# Fitting a minibinder to a cyclophilin-like fold

The surface this binder covers combines strands, loops and a short helix, with aromatic, aliphatic and charged side chains side by side. It belongs to a cyclophilin-like fold protein from Mycobacteriaceae. All structures and binding effects here are computed, not measured.

Target: MTRPVRALQIACSAMLVAACVAPAGRSDTPAPPLRLRVVIGDTTLTGRLFDNATARDLASQLPMTLTFGDLHGVEKGAPLPRKLSVDGMPAGDDPQVGDLGYWAPDGNLVLYYGDVAYWNGIMRIGHLDGDMDALATLSGDFSATVELVG

Starting binder: SEEERERRRRKRLKRLKSAIRNYNFRQEQIDQRLAELESGTEAGQFDIAELEAYRDALAEQIAELIREEAAAQ

Backbone model:
Amino acid sequence: MTRPVRALQIACSAMLVAACVAPAGRSDTPAPPLRLRVVIGDTTLTGRLFDNATARDLASQLPMTLTFGDLHGVEKGAPLPRKLSVDGMPAGDDPQVGDLGYWAPDGNLVLYYGDVAYWNGIMRIGHLDGDMDALATLSGDFSATVELVG
Amino acid sequence: SEEERERRRRKRLKRLKSAIRNYNFRQEQIDQRLAELESGTEAGQFDIAELEAYRDALAEQIAELIREEAAAQ
């Protein structure tokens, strides 16, 4: 019986079954968001990273100690040692107060503590817990350690 | 009330002026980096075409903020 092509289906089925079994312990439940902290002297800010390519690229390099500077009373930015991936990110975003961001044109990690408008090149990558009073009261440059929690 | 509306307008204008000043600064930084890359002075990890795309988008955004500022005055 040469008309039925069941042998081809059997071969494909065997390969698919083996592939489905190989990743033991995998779940269809989304992984919980990564938690991070930003340590500035005696102050610790905690938050979460979003599930996107830029946030994952940052996470792959943590922990890092970075030097932050202020921009016009609304954000603190720190140059990163290398650019982050922006694969699959929108062209820009409108950050919220408390957001952790990435300024793609200059390769900076950003802590938003004031009102900032939409700009091409802003990537929203996380959000810090609580209010941003600690950032608002810092003057001048400061060193902070950014690290994953857990 | 009319007083509350005027206060909101003044706050919006202050925010627009601050944003325009901030992003003009960022535009100047991109222009400087492009000049360095084109002269061979700065090689960094930045791509000229990528920076030009960001510069062009930023210029359009700044122009829109200026128009919005003029309309709010």
């Amino acid at each position: 019986m040469t008309r039925p092509v069941r042998a081809l289906q059997i071969a494909c089925s065997a390969m698919l079954v083996a592939a489905c079994v190989a990743p033991a312990g995998r779940s269809d439940t989304p992984a919980p968001p990564l938690r991070l902290r930003v340590v500035i002297g005696d102050t610790t800010l905690t938050g979460r990273l979003f599930d996107n390519a830029t946030a994952r690229d940052l996470a792959s390099q943590l922990p890092m100690t970075l030097t932050f500077g202020d921009l016009h009373g609304v954000e603190k930015g720190a140059p990163l040692p290398r650019k982050l991936s922006v694969d699959g990110m929108p062209a820009g975003d409108d950050p919220q107060v408390g957001d952790l961001g990435y300024w793609a044109p200059d390769g900076n990690l950003v802590l938003y503590y004031g009102d900032v408008a939409y700009w091409n090149g802003i990537m929203r990558i996380g959000h810090l817990d609580g209010d941003m009073d600690a950032l608002a009261t810092l003057s001048g440059d400061f060193s902070a350690t950014v690290e994953l929690v857990g | 009330s009319e007083e509350e509306r005027e206060r909101r307008r003044r706050k919006r204008l202050k925010r627009l002026k601050s944003a325009i000043r901030n992003y003009n600064f960022r535009q100047e930084q991109i222009d400087q980096r492009l000049a360095e890359l084109e002269s061979g002075t700065e090689a960094g990890q930045f791509d000229i075409a990528e920076l030009e795309a960001y510069r062009d988008a930023l210029a359009e955004q700044i122009a829109e903020l200026i128009r919005e500022e003029a309309a709010a005055q």

The binder has two helices joined by a loop. Each variant is compared with the baseline, the best design so far. In the problems and solutions, residues numbered up to 65 are the binder's, and higher numbers are the target's.

## The two helices and their connecting loop

Problem: The starting binder has no reliable pose, so no contacts can be assigned. Does R15E+F46I+I62E, spanning both helices and the loop, make it less effective at binding?

Solution: Yes, it is predicted to be less effective. Its placement stays uncertain, so contacts cannot say why.

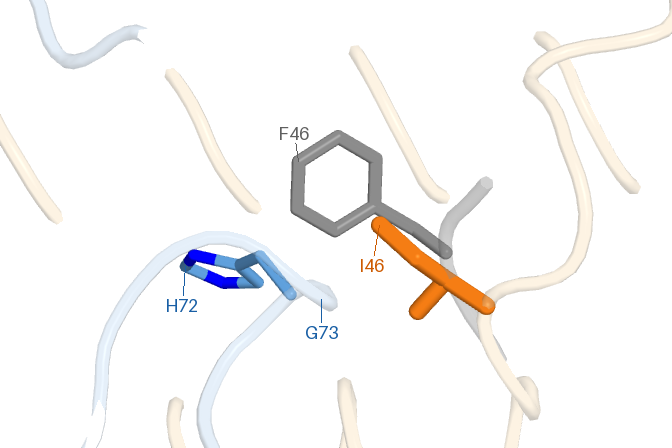
F46I near target His72 and Gly73, with the old binder overlaid on the new pose (old side chain gray, new orange, target blue). The close-ups each come from a single predicted structure, whose polar contacts are dashed; only those that persist from model to model count as bonds in the text.

Problem: Does R15N+R26H+Y54M, altering both helices, hold onto the target as well as the start?

Solution: No, its modelled hold is weaker, again with no dependable pose to interpret.

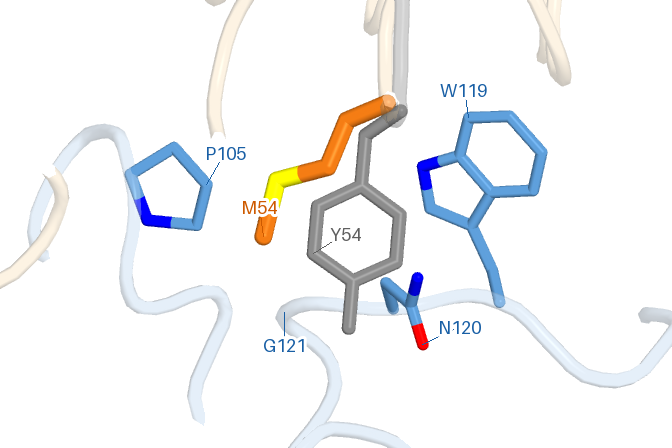
Y54M near target Pro105, Trp119 and Asn120, with the old binder overlaid on the new pose.

Problem: Does R15N+R26I+Q61W, also in the helices, weaken or strengthen binding?

Solution: It weakens predicted binding. The added hydrophobic side chains bring no settled interface.

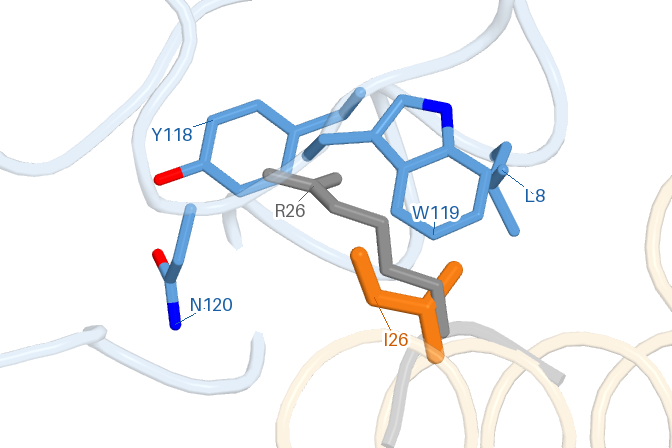
R26I near target Tyr118, Trp119 and Asn120, with the old binder overlaid on the new pose.

Problem: How does R21A+R26K+I62L, again in the helices, change affinity?

Solution: It raises predicted affinity and becomes the baseline. A pose emerges: Ala21 rests against His72 and hydrogen-bonds to it through the backbone, while Lys26 forms a salt bridge with Glu75 and lies against Trp103. Leu62 makes no lasting contact. Lysine plausibly suits an acid beside an aromatic ring, though no mutation is tested alone.

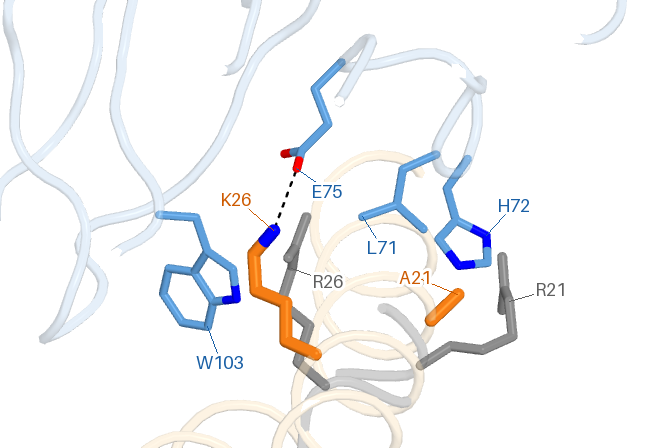
R26K and R21A with target Leu71, His72, Glu75 and Trp103.

## Contacts from helix 2 and its neighbors

Problem: Arg15 pairs with Asp115, while helix 2's Leu51 touches Pro105 and Leu65 touches Trp119. True or false: R15L+L51R+L65I would impair recognition?

Solution: True, predicted recognition suffers badly and the pose becomes unreliable. Removing a salt bridge and putting charge against nonpolar proline could both contribute.

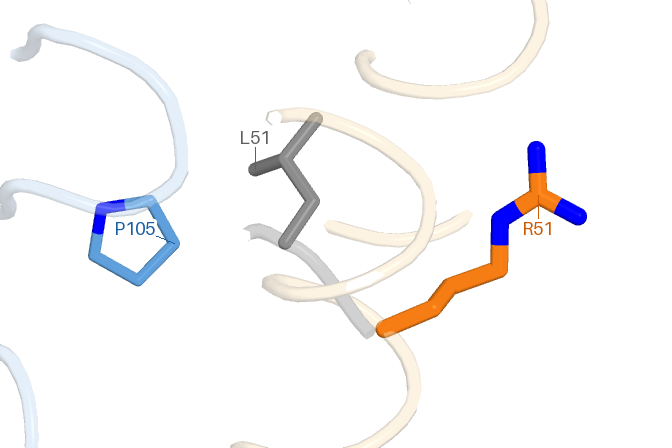
L51R near target Pro105, with the variant overlaid on the earlier pose.

Problem: Asn22 touches Leu71 and His72 and hydrogen-bonds to Glu75. Gln45 bonds with Lys83, Tyr54 covers Pro105 and Asn120, and Gln61 bonds to the backbone of Tyr118 and Asn120. Does N22L+Q45E+Y54N+Q61M make the binder less effective?

Solution: Yes, in the prediction, and no clear pose remains. Leucine and methionine cannot supply the old side-chain hydrogen bonds, which may matter.

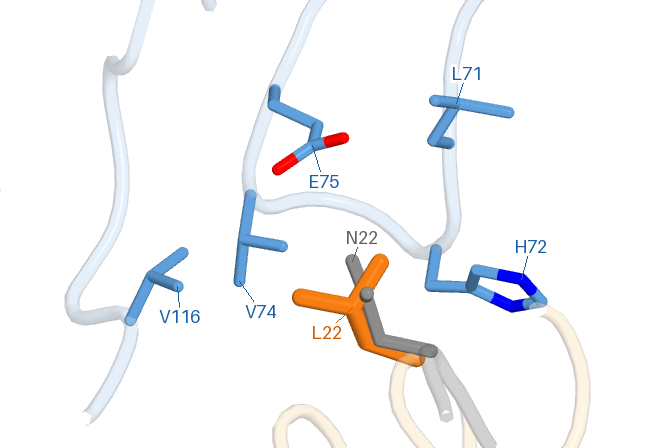
N22L with target Leu71, His72, Val74 and Glu75.

Problem: Ser18 bonds to the His72 backbone, Tyr23 touches Trp119, Tyr54 covers Pro105 and Asn120, and Leu58 meets Trp103 and Trp119. Does S18N+Y23F+Y54I+L58N hold on as well as the baseline?

Solution: Yes, and it is modelled to hold far better, making it the new baseline. Phe23 spreads across Val116, Ala117 and Trp119, Ile54 keeps Pro105 and Asn120, and Asn58 hydrogen-bonds to Asn120's backbone and side chain. Asn18 only grazes the target. Gln27 gains Trp119 and Ile30 gains Trp103, although Glu50 loses its salt bridge to Lys83. Broader nonpolar packing beside well-matched amides probably explains the gain.

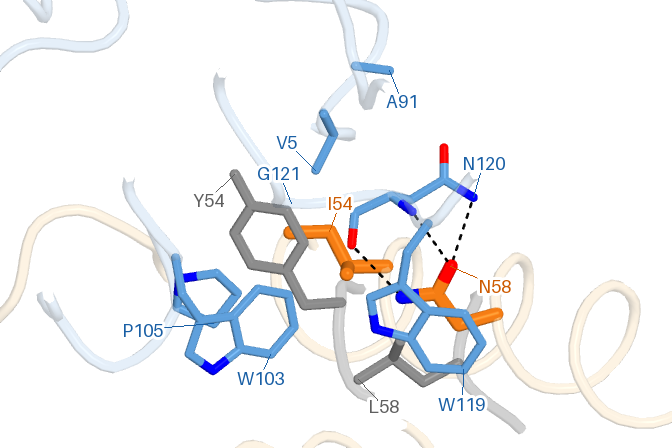
Y54I and L58N with target Trp103, Pro105, Trp119 and Asn120.

## The face of helix 1

Problem: Phe23 covers Val116, Ala117 and Trp119. In the loop, Gln45 touches Lys83 and Val86 and bonds to the Leu84 backbone, while Asp47 has no regular partner. Does F23W+Q45F+D47E weaken or strengthen binding?

Solution: It greatly weakens computed binding. Trp23 reaches Trp103 and Ile122 but leaves Ala117, and neither Phe45 nor Glu47 engages steadily. The larger ring may fit poorly, or the lost loop anchor may be responsible.

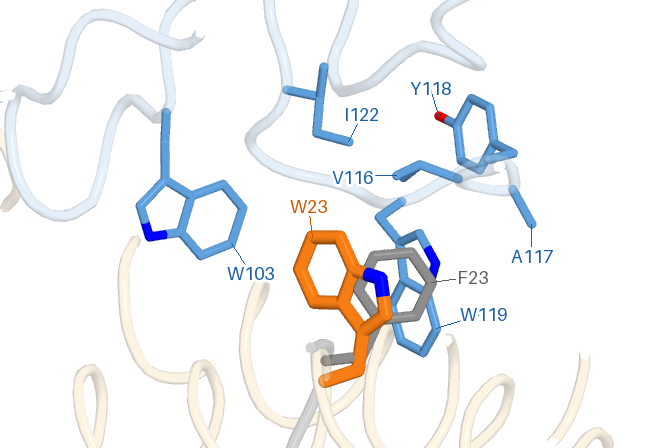
F23W with target Trp103, Val116, Trp119 and Ile122.

Problem: Asn18 grazes His72 and Val74, Gln27 touches Trp119, Gln29 bonds to Trp103 and Asp106, and Leu51 meets Pro105. How does N18H+Q27L+Q29R+L51D change affinity?

Solution: Predicted affinity drops sharply, leaving no trustworthy pose. Both charges tried at position 51 accompany losses, suggesting that Pro105 prefers a nonpolar neighbor, though other mutations cloud this.

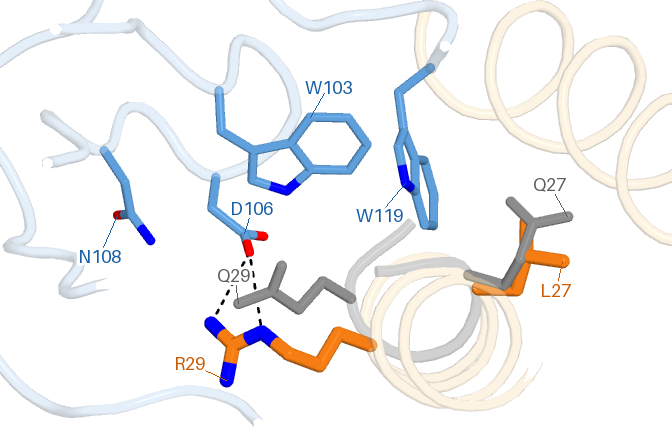
Q29R and Q27L with target Trp103, Asp106, Asn108 and Trp119.

Problem: Arg15 pairs with Asp115, Ala19 brushes Val116, Phe23 covers Val116, Ala117 and Trp119, and Ile30 touches Trp103 and Pro105. True or false: R15H+A19K+F23I+I30S would impair recognition?

Solution: True, modelled recognition is much poorer, and the binder shifts. Lys19 takes over Asp115 as His15 disengages, but Ile23 keeps only Trp119 and Ser30 scarcely reaches Pro105. A replacement salt bridge apparently cannot offset the lost packing.

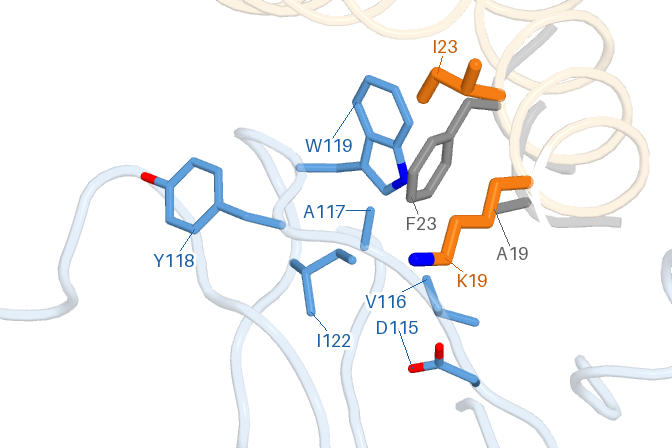
F23I and A19K with target Asp115, Val116, Ala117 and Trp119.

Problem: Asn22 touches His72 and Val74 and bonds to Glu75, Phe25 meets Leu71, and Gln61 touches Trp119 and bonds to the Tyr118 backbone. Does N22S+F25M+Q61N make the binder less effective?

Solution: Yes, much less effective by prediction. Ser22 loses the Glu75 bond, Met25 still meets Leu71, and Asn61 keeps Tyr118 but leaves Trp119. Phe23 also loses Val116, hinting that helix 1 sits less snugly.

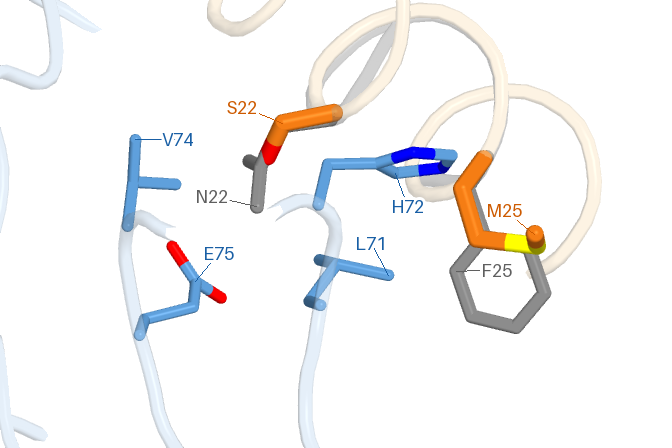
N22S and F25M with target Leu71, His72, Val74 and Glu75.

Problem: Lys26 pairs with Glu75 and touches Trp103 and Trp119. Gln45 bonds to the Leu84 backbone, while helix 2's Ala49 and Glu50 have no steady partners. Does K26E+Q45I+A49K+E50K hold on as well as the baseline?

Solution: No, the computed hold is far weaker and the pose uncertain. Glu26 would likely repel Glu75, and isoleucine has no side-chain group to bond with Leu84.

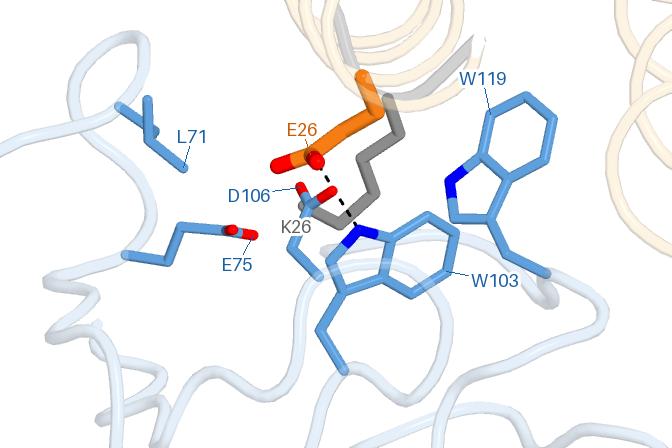
K26E with target Glu75, Trp103, Asp106 and Trp119.

## Around Trp119 and the binder's loop

Problem: Phe23 covers Val116, Ala117 and Trp119, Gln45 bonds to Leu84, and Asn58 bonds to Asn120. Does F23R+Q45H+N58D weaken or strengthen binding?

Solution: Predicted binding weakens greatly. His45 preserves the Leu84 bond. Arg23 bonds to the Tyr118 backbone but gives up Val116 and Ala117, Asp58 loses Asn120, and Arg15 loses its salt bridge. Aspartate lacks asparagine's hydrogen-bond donor, which may contribute.

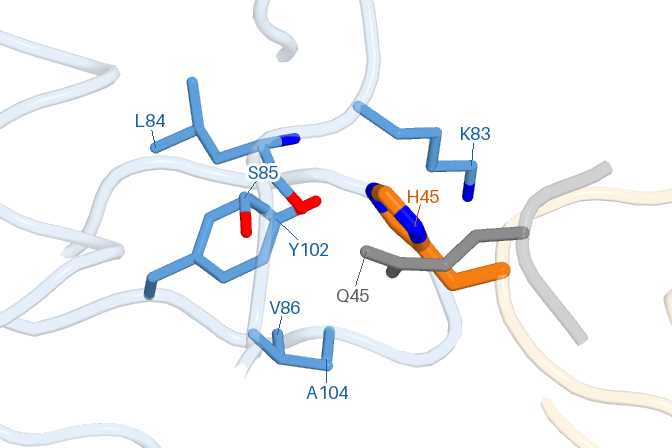
Q45H with target Lys83, Leu84, Val86 and Tyr102.

Problem: Phe23 and Asn58 both touch Trp119, Asn58 bonds to Asn120, and Gln29 bonds to Trp103 and Asp106. How does F23Y+Q29Y+N58Q change affinity?

Solution: Expected affinity falls steeply, with no convincing pose. A longer amide at 58 or a bulky ring at 29 could disrupt the hydrogen bonds, but no contacts confirm this.

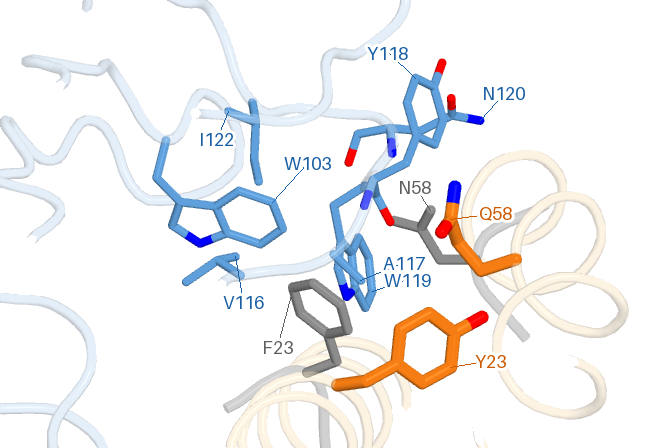
F23Y and N58Q with target Trp103, Val116, Trp119 and Asn120.

Problem: Asn18 skims His72 and Val74, Phe23 covers Val116, Ala117 and Trp119, and Gln45 meets Lys83, Leu84 and Val86. True or false: N18S+F23Y+Q45V would impair recognition?

Solution: True, predicted recognition is severely impaired. Ser18 remains peripheral, Tyr23 loses Val116, and Val45 keeps only Lys83. The added hydroxyl may suit the nonpolar patch poorly, but the missing Leu84 bond is equally plausible.

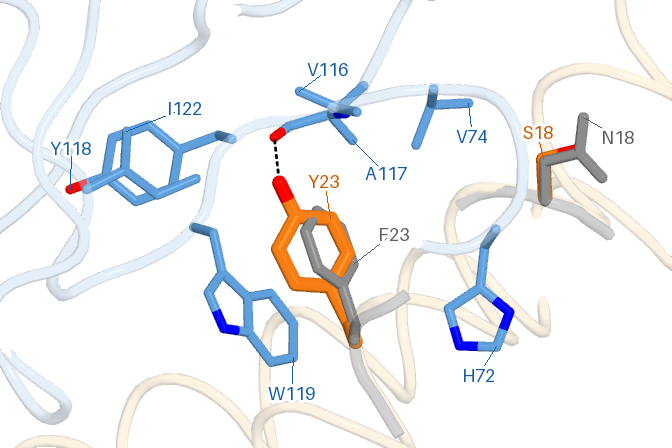
F23Y and N18S with target His72, Val74, Val116 and Trp119.

Problem: Asn22 touches His72 and Val74 and bonds to Glu75, the loop's Ala43 has no steady contact, and Gln61 meets Tyr118 and Trp119. Does N22S+A43P+Q61N make the binder less effective?

Solution: No, it is predicted to be more effective, and all three mutations are kept. Ser22 touches Leu71 and bonds to Glu75, while Asn61 lies against Trp119. Pro43 finds no partner but might stiffen the loop. N22S+Q61N fared badly alongside F25M, so keeping Phe25, adding Pro43, or both may make the difference.

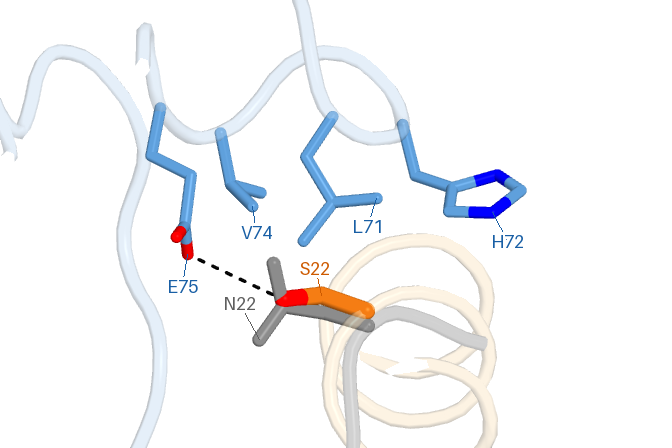
N22S with target Leu71, His72, Val74 and Glu75.

## What this target wants

The best design carries R21A+R26K+I62L, S18N+Y23F+Y54I+L58N and N22S+A43P+Q61N. It has a confidently modelled interface and is predicted to bind far better than the start.

Final binder: SEEERERRRRKRLKRLKNAIASFNFKQEQIDQRLAELESGTEPGQFDIAELEAIRDANAENLAELIREEAAAQ

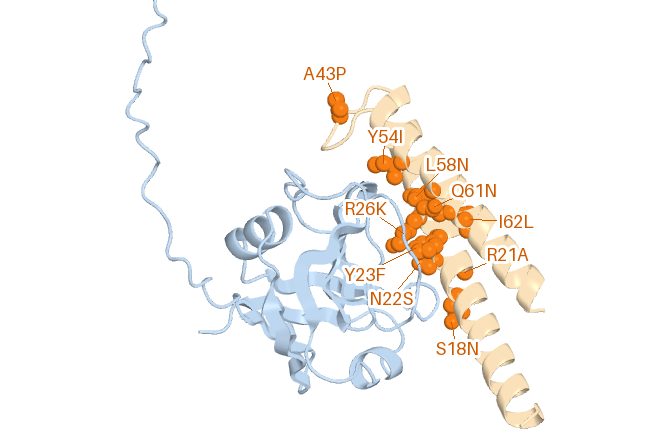
The final complex, with the target pale blue, the binder pale orange and side chains differing from the start as orange spheres.

The predictions favor surrounding the target's Trp119 with binder Phe23, Lys26, Gln27, Asn58, Asn61 and Leu62. They also favor nonpolar side chains elsewhere: binder Phe25 on target Leu71, and binder Ile30, Phe46, Leu51 and Ile54 around target Pro105.

The target's acids Asp115, Glu75 and Asp106 are met by positive binder residues Arg15, Lys26 and Arg33, respectively. Hydrogen bonds come from a small polar residue at binder position 22 for target Glu75, and from amides at 29 for Trp103 and Asp106, at 45 for the Leu84 backbone, and at 58 for Asn120.

Because mutations always come in groups, the cautions are tentative. The predictions favor keeping the binder's Phe23 and Asn58, and avoiding an acid at position 26, charge at 51, a small polar residue at 30 and a nonpolar residue at 45.